# Fitting a nanobody to a carboxypeptidase regulatory-like domain

A phenylalanine on one of the target's strands offers a flat aromatic surface, in a site that also includes threonines and loops bearing lysine, arginine and aspartate. The target is a carboxypeptidase regulatory-like domain-containing protein from Planctomycetota, possibly just one domain of it, and the binder is a nanobody.

Target sequence: MWPVVLCGLLLAAMSGCGQAPAGDAPDGKLVSVKGQALFLDKPIPKATVTFHPLAVADNKAKTPFAVVKEDGTFLLTTYRPEDGAPAGEYSVTVSWFKPAKGTSADDGIGEELLPAKYQRPESSGLKVTVKADSSEAVVLKLTR

Starting nanobody: EVQLVESGGGLVQAGGSLRLSCVASGIKISRRVLAWYRQPPGNERDWVATIFEDLTNYADSVKGRFTVSRDNAKNTLYLQMNSLEPEDTATYYCWDAYYDIWGQGTLVTVSS

Modelled complex:
């Protein structure tokens, strides 16, 4: 448990620290997380990537997420768009389907295009460590 | 054309409750990452809650008091807000991650 001494250095924490409501303070720094998601070596634009914390301690765990861009890249969101993720270890899930439009039979239940294992943290096999100082891109290579 | 329209905001006493609605048109909201954000007066937009299928996440300041849900048949995202506090005063926005679009917002004012 990190000591409260961090707040004891409030003289360096300029104008913001004493004003913020408790409760929404992040669990420390967010790390920018850029990645790429591929299925059979091809980009999967519009797929949803979700980072499930492996250590769900202290009831403060968040689940960062992203929507994959047209070039297959993504930037994680935790609180504000593309603000990154807390450092830690994650099991990653990926879901990719075309959204239905209108009244088609798949409205609201679009067909999943990826193997079922990738939609559950316990079966995906995709594990990522987000380090506080890391700038390495995350590469998610999905197969059959 | 894709639109998100929030409603249900208003003036409420501390300790009270409100339910916000976000009606989507031009898209179906099922199986999407949807979120509520809020912008307190004079501050930046802050995350409140996210829903993706059955997975929900909440900001620490609202956990236990707010519940996000959706009704796929009505194409509507909800935010049930209980035990409201003056610090909850803000304009509330819904957001669709797939299209990166925002609603116009609905103002919630919590008076002491």
């Amino acid at each position: 448990m990190w000591p409260v001494v961090l707040c004891g250095l409030l003289l360096a924490a300029m104008s913001g620290c004493g004003q913020a409501p408790a409760g929404d303070a992040p669990d420390g720094k967010l790390v920018s997380v850029k990645g790429q998601a591929l299925f059979l070596d091809k980009p999967i634009p519009k797929a949803t990537v979700t980072f499930h914390p492996l250590a769900v301690a202290d009831n403060k765990a968040k689940t960062p997420f992203a929507v994959v861009k047209e070039d297959g890249t993504f930037l994680l969101t935790t609180y504000r768009p593309e603000d990154g993720a807390p450092a830690g270890e994650y099991s990653v899930t990926v879901s990719w389907f075309k959204p239905a439009k209108g009244t088609s039979a798949d409205d609201g239940i679009g067909e999943e295009l990826l193997p079922a294992k990738y939609q559950r943290p316990e079966s995906s096999g995709l594990k990522v460590t987000v380090k506080a100082d890391s700038s390495e891109a995350v590469v998610l290579k999905l197969t059959r | 054309e894709v639109q998100l329209v929030e409603s249900g905001g208003g003036l409420v006493q501390a300790g009270g409750s409100l339910r916000l609605s976000c009606v989507a048109s031009g898209i179906k909201i099922s199986r999407r990452v949807l979120a509520w954000y809020r912008q307190p007066p004079g501050n930046e937009r802050d995350w409140v809650a996210t829903i993706f299928e059955d997975l929900t996440n909440y900001a620490d300041s609202v956990k236990g008091r707010f519940t996000v849900s959706r009704d796929n048949a009505k194409n509507t995202l909800y935010l049930q807000m209980n035990s409201l506090e003056p610090e909850d005063t803000a304009t509330y926005y819904c957001w669709d991650a797939y299209y990166d679009i925002w609603g116009q917002g609905t103002l919630v004012t919590v008076s002491s």

All structures and changes in binding here are computed, and none has been checked by experiment. Numbering runs sequentially along each chain and follows no antibody scheme. Each variant makes replacements in the template, the best design so far.

## 1. R31H and L55I

The starting nanobody has no reliable placement on the target, so R31 in CDR1 and L55 in CDR2 have no assignable contacts. What do histidine and isoleucine do there?

Together they are predicted to stabilize the complex, and this variant becomes the template. H31 lies against target F97, and I55 against target T63. A ring plausibly suits phenylalanine, and a branched hydrocarbon suits threonine's methyl group, but neither replacement can be credited alone.

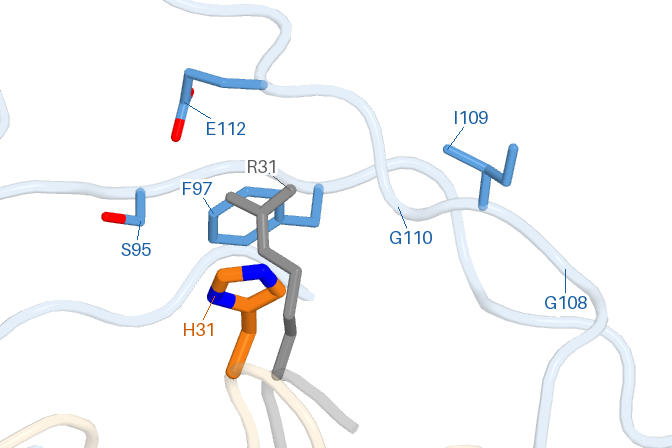
R31H near target F97, I109 and G110, with the old side chain gray, the new one orange and target residues blue. Dashes in these pictures mark polar contacts in a single prediction; the text goes by what most predictions agree on, which may be fewer bonds.

## 2. F52Y and N57Y

In CDR2, F52 touches target T48 and N57 touches target K62. What if both become tyrosine?

The pair is predicted to destabilize the complex greatly, leaving no dependable binding geometry. An added hydroxyl at 52 or a much larger side chain at 57 could be responsible.

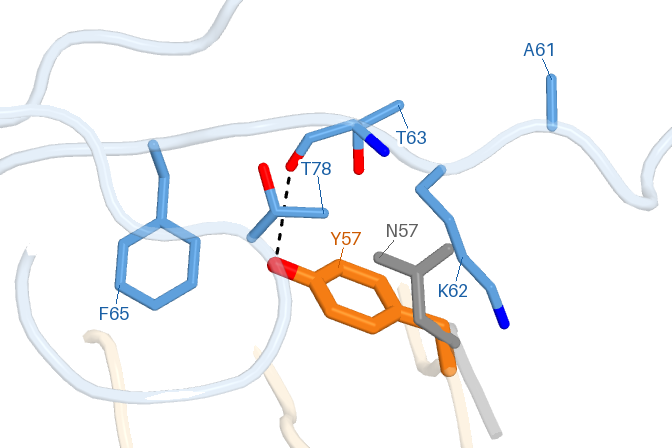
N57Y near target K62, T63 and F65.

## 3. K28Y and I55H

K28 in CDR1 meets target A100, A105, D106 and D107, and hydrogen-bonds to the backbone of D107. I55 rests on target T63. How do tyrosine and histidine compare?

They are predicted to be very harmful, and the nanobody's placement becomes uncertain. One replacement removes a positive charge from an acidic loop and the other makes a nonpolar contact polar. This variant cannot separate the two.

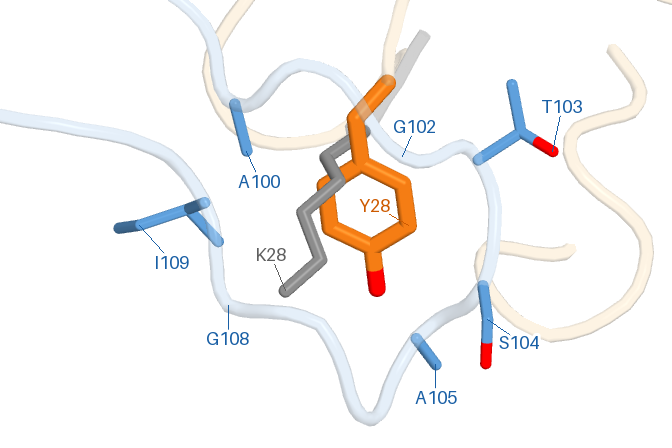
K28Y near target A100, A105, G108 and I109.

## 4. V33N and N57Q

V33 in CDR1 sits against target F65, and N57 against target K62. What follows from asparagine at 33 and glutamine at 57?

The combination is predicted to destabilize the complex severely, with no trustworthy arrangement left. A polar amide may be a poor partner for the F65 ring, though the longer side chain at 57 could also contribute.

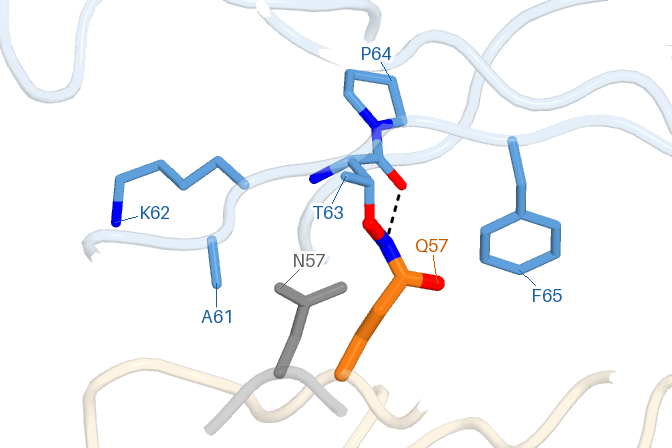
N57Q near target K62, T63 and F65.

## 5. V33T

Threonine has nearly valine's shape, with a hydroxyl in place of a methyl. How does it fare at 33, where valine touches target F65?

This small replacement is predicted to be very harmful, and the binding geometry is no longer clear. Since size hardly changes, the likely cause is polarity: a hydroxyl gives up water here and may find no hydrogen bond in return.

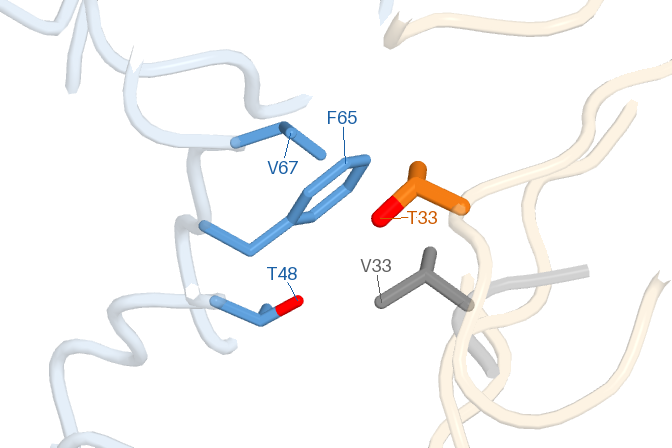
V33T near target T48, F65 and V67.

## 6. V33Q

What if V33, the neighbor of target F65, becomes the longer, more flexible glutamine?

Again the replacement is predicted to destabilize the complex greatly, and no convincing placement emerges. All three polar residues tried at 33 appear in much poorer variants, which suggests that F65 needs a nonpolar partner.

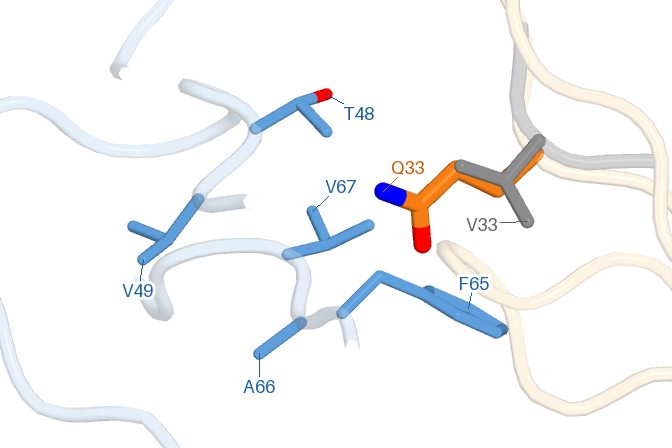
V33Q near target T48, F65 and V67.

## 7. I55L and Y58F

I55 touches target T63, while Y58 in CDR2 hydrogen-bonds to target K62 through its own backbone. What happens when leucine returns at 55 and position 58 loses its hydroxyl?

The pair is predicted to be harmful, and the model cannot settle on a placement. Both replacements are conservative, and the contacts do not reveal which matters.

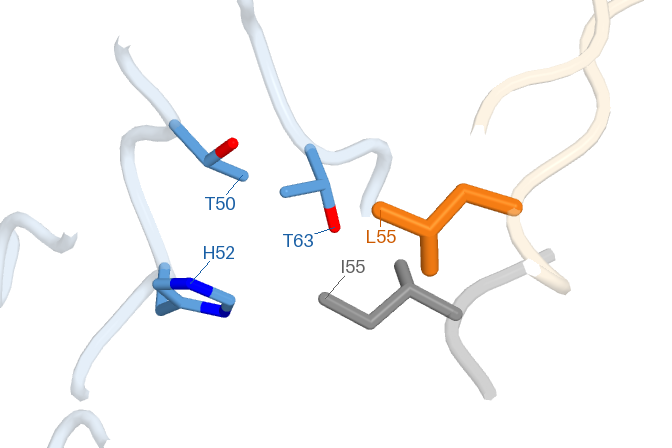
I55L near target T50, H52 and T63.

## 8. K28Y and A59H

K28 lies along the target loop containing D106 and D107, whereas A59 in CDR2 has no lasting target contact. What do tyrosine and histidine change?

They are predicted to be harmless but bring no clear gain, so the template stays. The nanobody shifts, Y28 meets target A105, G108 and I109, and H59 still has no steady partner. Nonpolar contact may compensate for the lost hydrogen bond. The result also casts suspicion on I55H in variant 3.

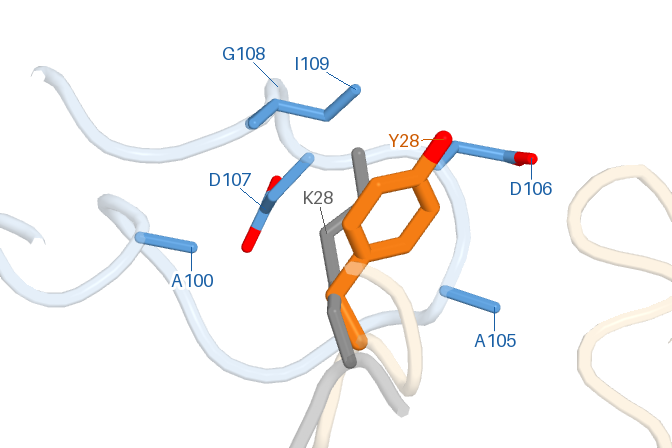
K28Y near target A105, D106, D107 and I109.

## 9. N57Y

N57 touches target K62. What does tyrosine do here without a second replacement?

Alone it is predicted to destabilize the complex greatly, leaving the placement unresolved. The ring may be too bulky for the space beside this loop. N57Y could account for variant 2, so the effect of F52Y remains unknown.

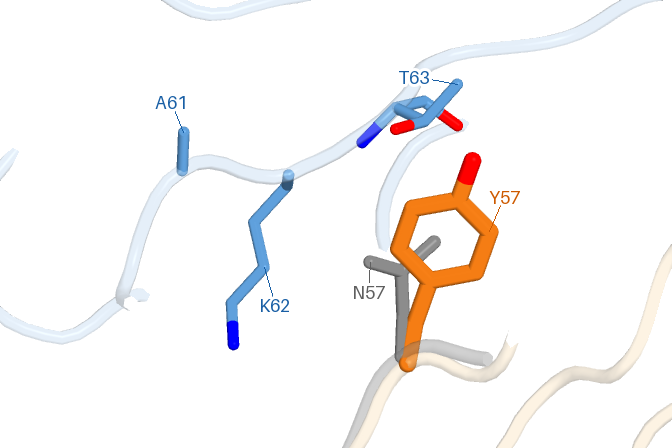
N57Y, laid onto the template's pose, near target A61, K62 and T63.

## 10. K28T

K28 reaches target A100 and A105 through D107. What happens with a short, uncharged threonine?

It is predicted to be harmless, with no real advantage, and is not kept. The nanobody shifts so that T28 touches target G108 and binder N57 gains contact with target T63. Since tyrosine and threonine are both tolerated, the lysine's charge appears dispensable.

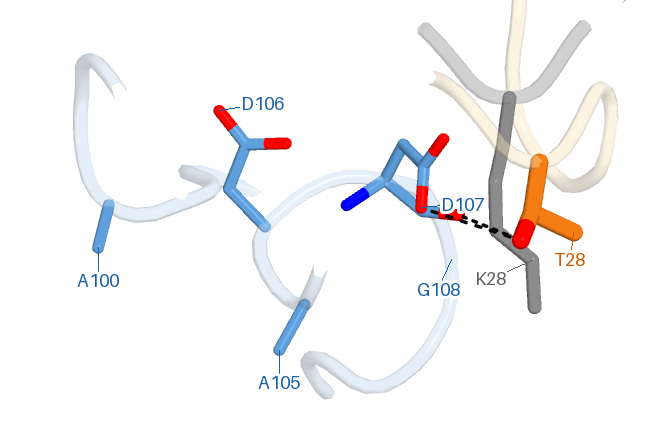
K28T near target A105, D106, D107 and G108.

## 11. Y58F

Y58 bonds to target K62 through its backbone. What does removing only the side-chain hydroxyl do?

It is predicted to be harmful, and the docking becomes uncertain. The contacts do not explain this, since phenylalanine has the same backbone. Y58F alone could account for variant 7, leaving the choice between leucine and isoleucine at 55 open.

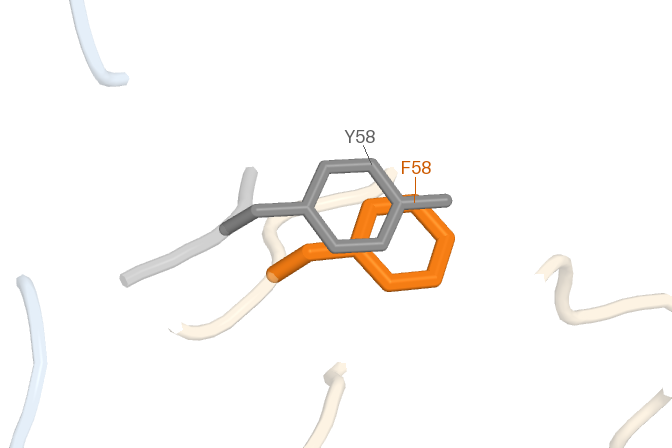
Y58F, with no target residue close enough to be drawn.

## 12. R32Y

R32 in CDR1 only grazes target A100. How does tyrosine compare?

The replacement is predicted to destabilize the complex, and no reliable placement remains. So faint a contact explains little. Arginine's charge or flexibility may matter to CDR1 itself.

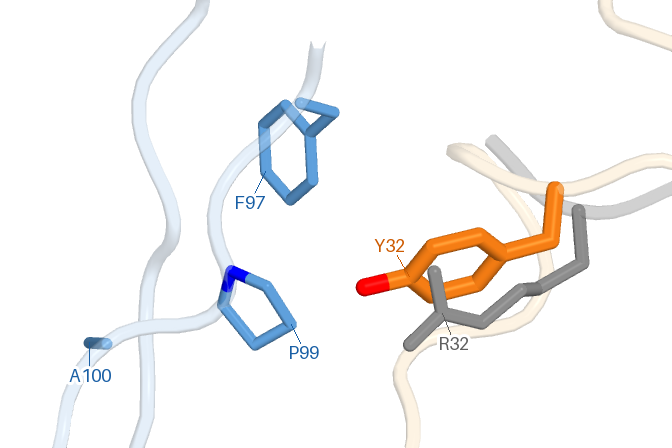
R32Y near target F97, P99 and A100.

## 13. H31D

H31 rests against target F97. What if aspartate takes its place?

It is predicted to be very harmful, with no clear binding geometry. A small carboxylate covers an aromatic ring poorly and is costly to remove from water. Arginine here also accompanies an uncertain placement, so a largely neutral ring may suit F97 better than either charge.

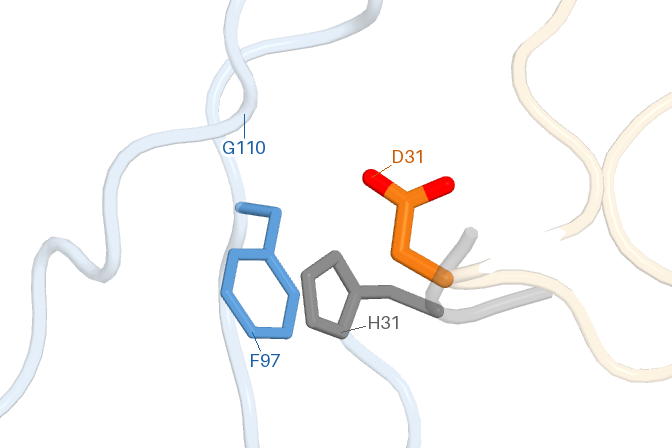
H31D, laid onto the template's pose, near target F97 and G110.

## 14. Y58A

Y58 meets target K62 by a backbone hydrogen bond. What follows from trimming its side chain to a methyl?

Alanine is predicted to destabilize the complex and leaves the placement in doubt. Both replacements at 58 remove the hydroxyl, so the full tyrosine may support the nanobody's local structure, although the target contacts cannot show this.

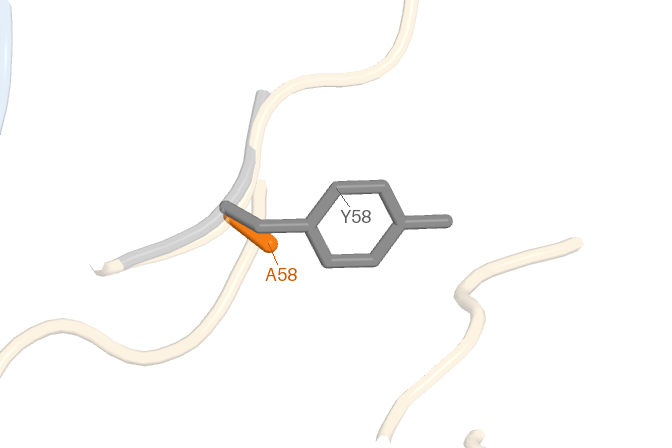
Y58A, laid onto the template's pose, with no target residue close enough to be drawn.

## 15. N57D

N57 lies against target K62. What does aspartate, similar in size but negatively charged, do here?

It is predicted to stabilize the complex greatly, and this variant becomes the template. D57 keeps the K62 contact and hydrogen-bonds to the backbone of target T63. Elsewhere, binder W47 meets target K62, binder S61 hydrogen-bonds to target D24, and binder A97 touches target F65. A compact carboxylate probably fits where longer side chains do not, accepting a backbone hydrogen bond near a favorable positive charge.

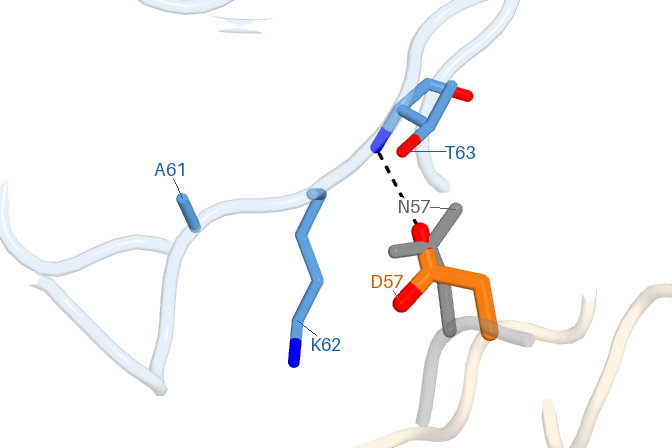
N57D near target A61, K62 and T63.

## 16. F52N

F52 leans on target T48. What happens when its ring gives way to asparagine's small amide?

The replacement is predicted to be helpful and is carried into the template. N52 hydrogen-bonds to target T50. Binder Y37 gains contact with target Y79, while binder A97 loses its contact with target F65. This threonine-bearing patch seems to suit a short polar partner better than a large nonpolar ring.

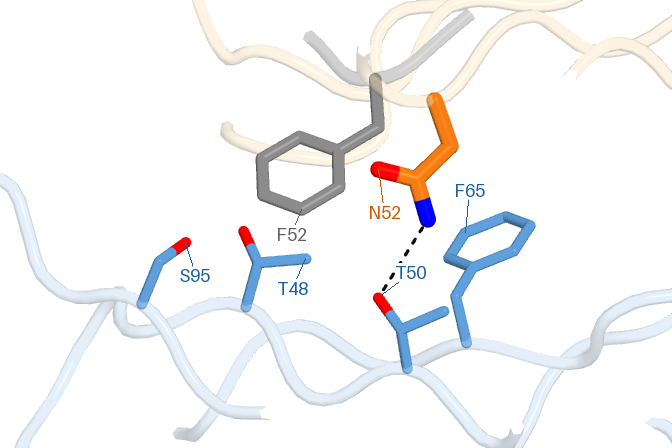
F52N near target T48, T50 and F65.

## 17. G26Y

G26 in CDR1 just brushes target A105 and D106. What does adding a tyrosine side chain do?

It is predicted to be harmless without improving matters, and the template stands. Y26 touches target T103. This spot probably lies at the rim of the interface, where extra bulk fits but earns little.

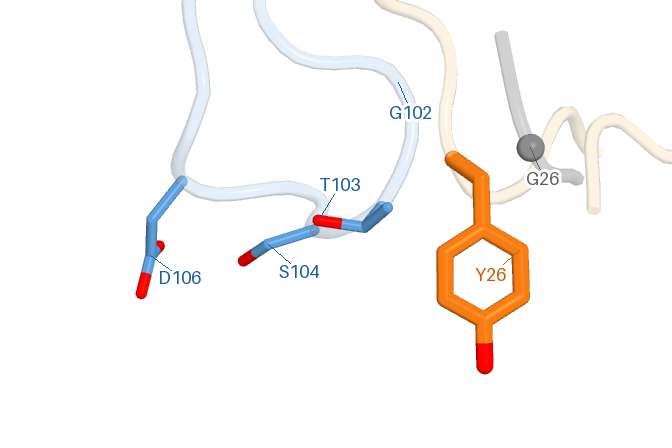
G26Y near target T103, S104 and D106.

## 18. Y98E

Y98 in CDR3 lies against target K46 and hydrogen-bonds to it through the binder's backbone. How does glutamate fare beside this lysine?

It is predicted to leave the stability of the complex about unchanged, and is not kept. E98 forms a salt bridge with target K46 and touches both K46 and V67, while binder K28 gains contact with target T103. The backbone hydrogen bond is no longer seen, so the new charge pair may merely offset what is lost.

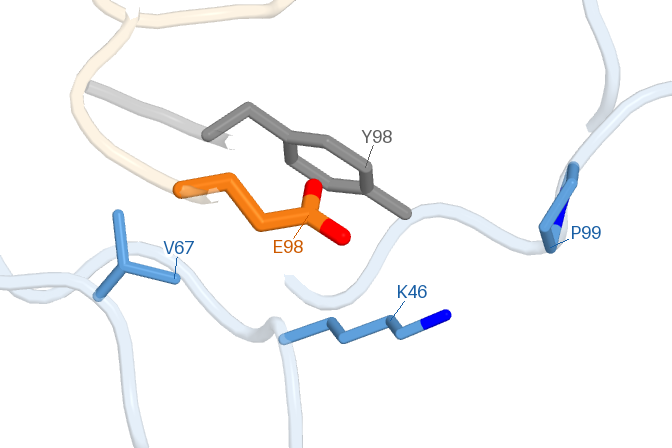
Y98E near target K46, V67 and P99.

## What this target wants

The best design is variant 16, which carries R31H, F52N, L55I and N57D. It has a confidently modelled interface and is predicted to be far more stable in complex than the starting nanobody.

Final nanobody: EVQLVESGGGLVQAGGSLRLSCVASGIKISHRVLAWYRQPPGNERDWVATINEDITDYADSVKGRFTVSRDNAKNTLYLQMNSLEPEDTATYYCWDAYYDIWGQGTLVTVSS

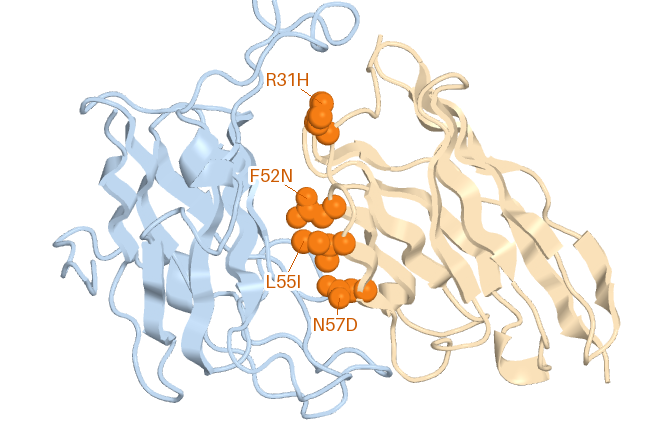
The final complex, with the target pale blue, the binder pale orange and the side chains that differ from the start as orange spheres.

The predictions favor nonpolar or ring-shaped partners for the target's phenylalanines: valine at binder position 33 against F65, and histidine at 31 against F97. In CDR2 they favor short polar side chains, with D57 beside target K62 and T63, and N52 bonded to target T50. Isoleucine at 55 suits target T63, though its contribution is never isolated.

Unchanged binder residues complete the modelled interface. T50 and W95 help cover target F65, Y37 and W47 meet target Y79, and D46 and D60 form salt bridges with target R80 and K62, respectively.

The predictions argue against polar side chains at 33, aspartate at 31, tyrosine at 32 or 57, and probably histidine at 55. They also favor keeping Y58 intact. Binder positions 26, 28, 59 and 98 tolerate the replacements tried, but new contacts there, even a salt bridge, bring no predicted gain.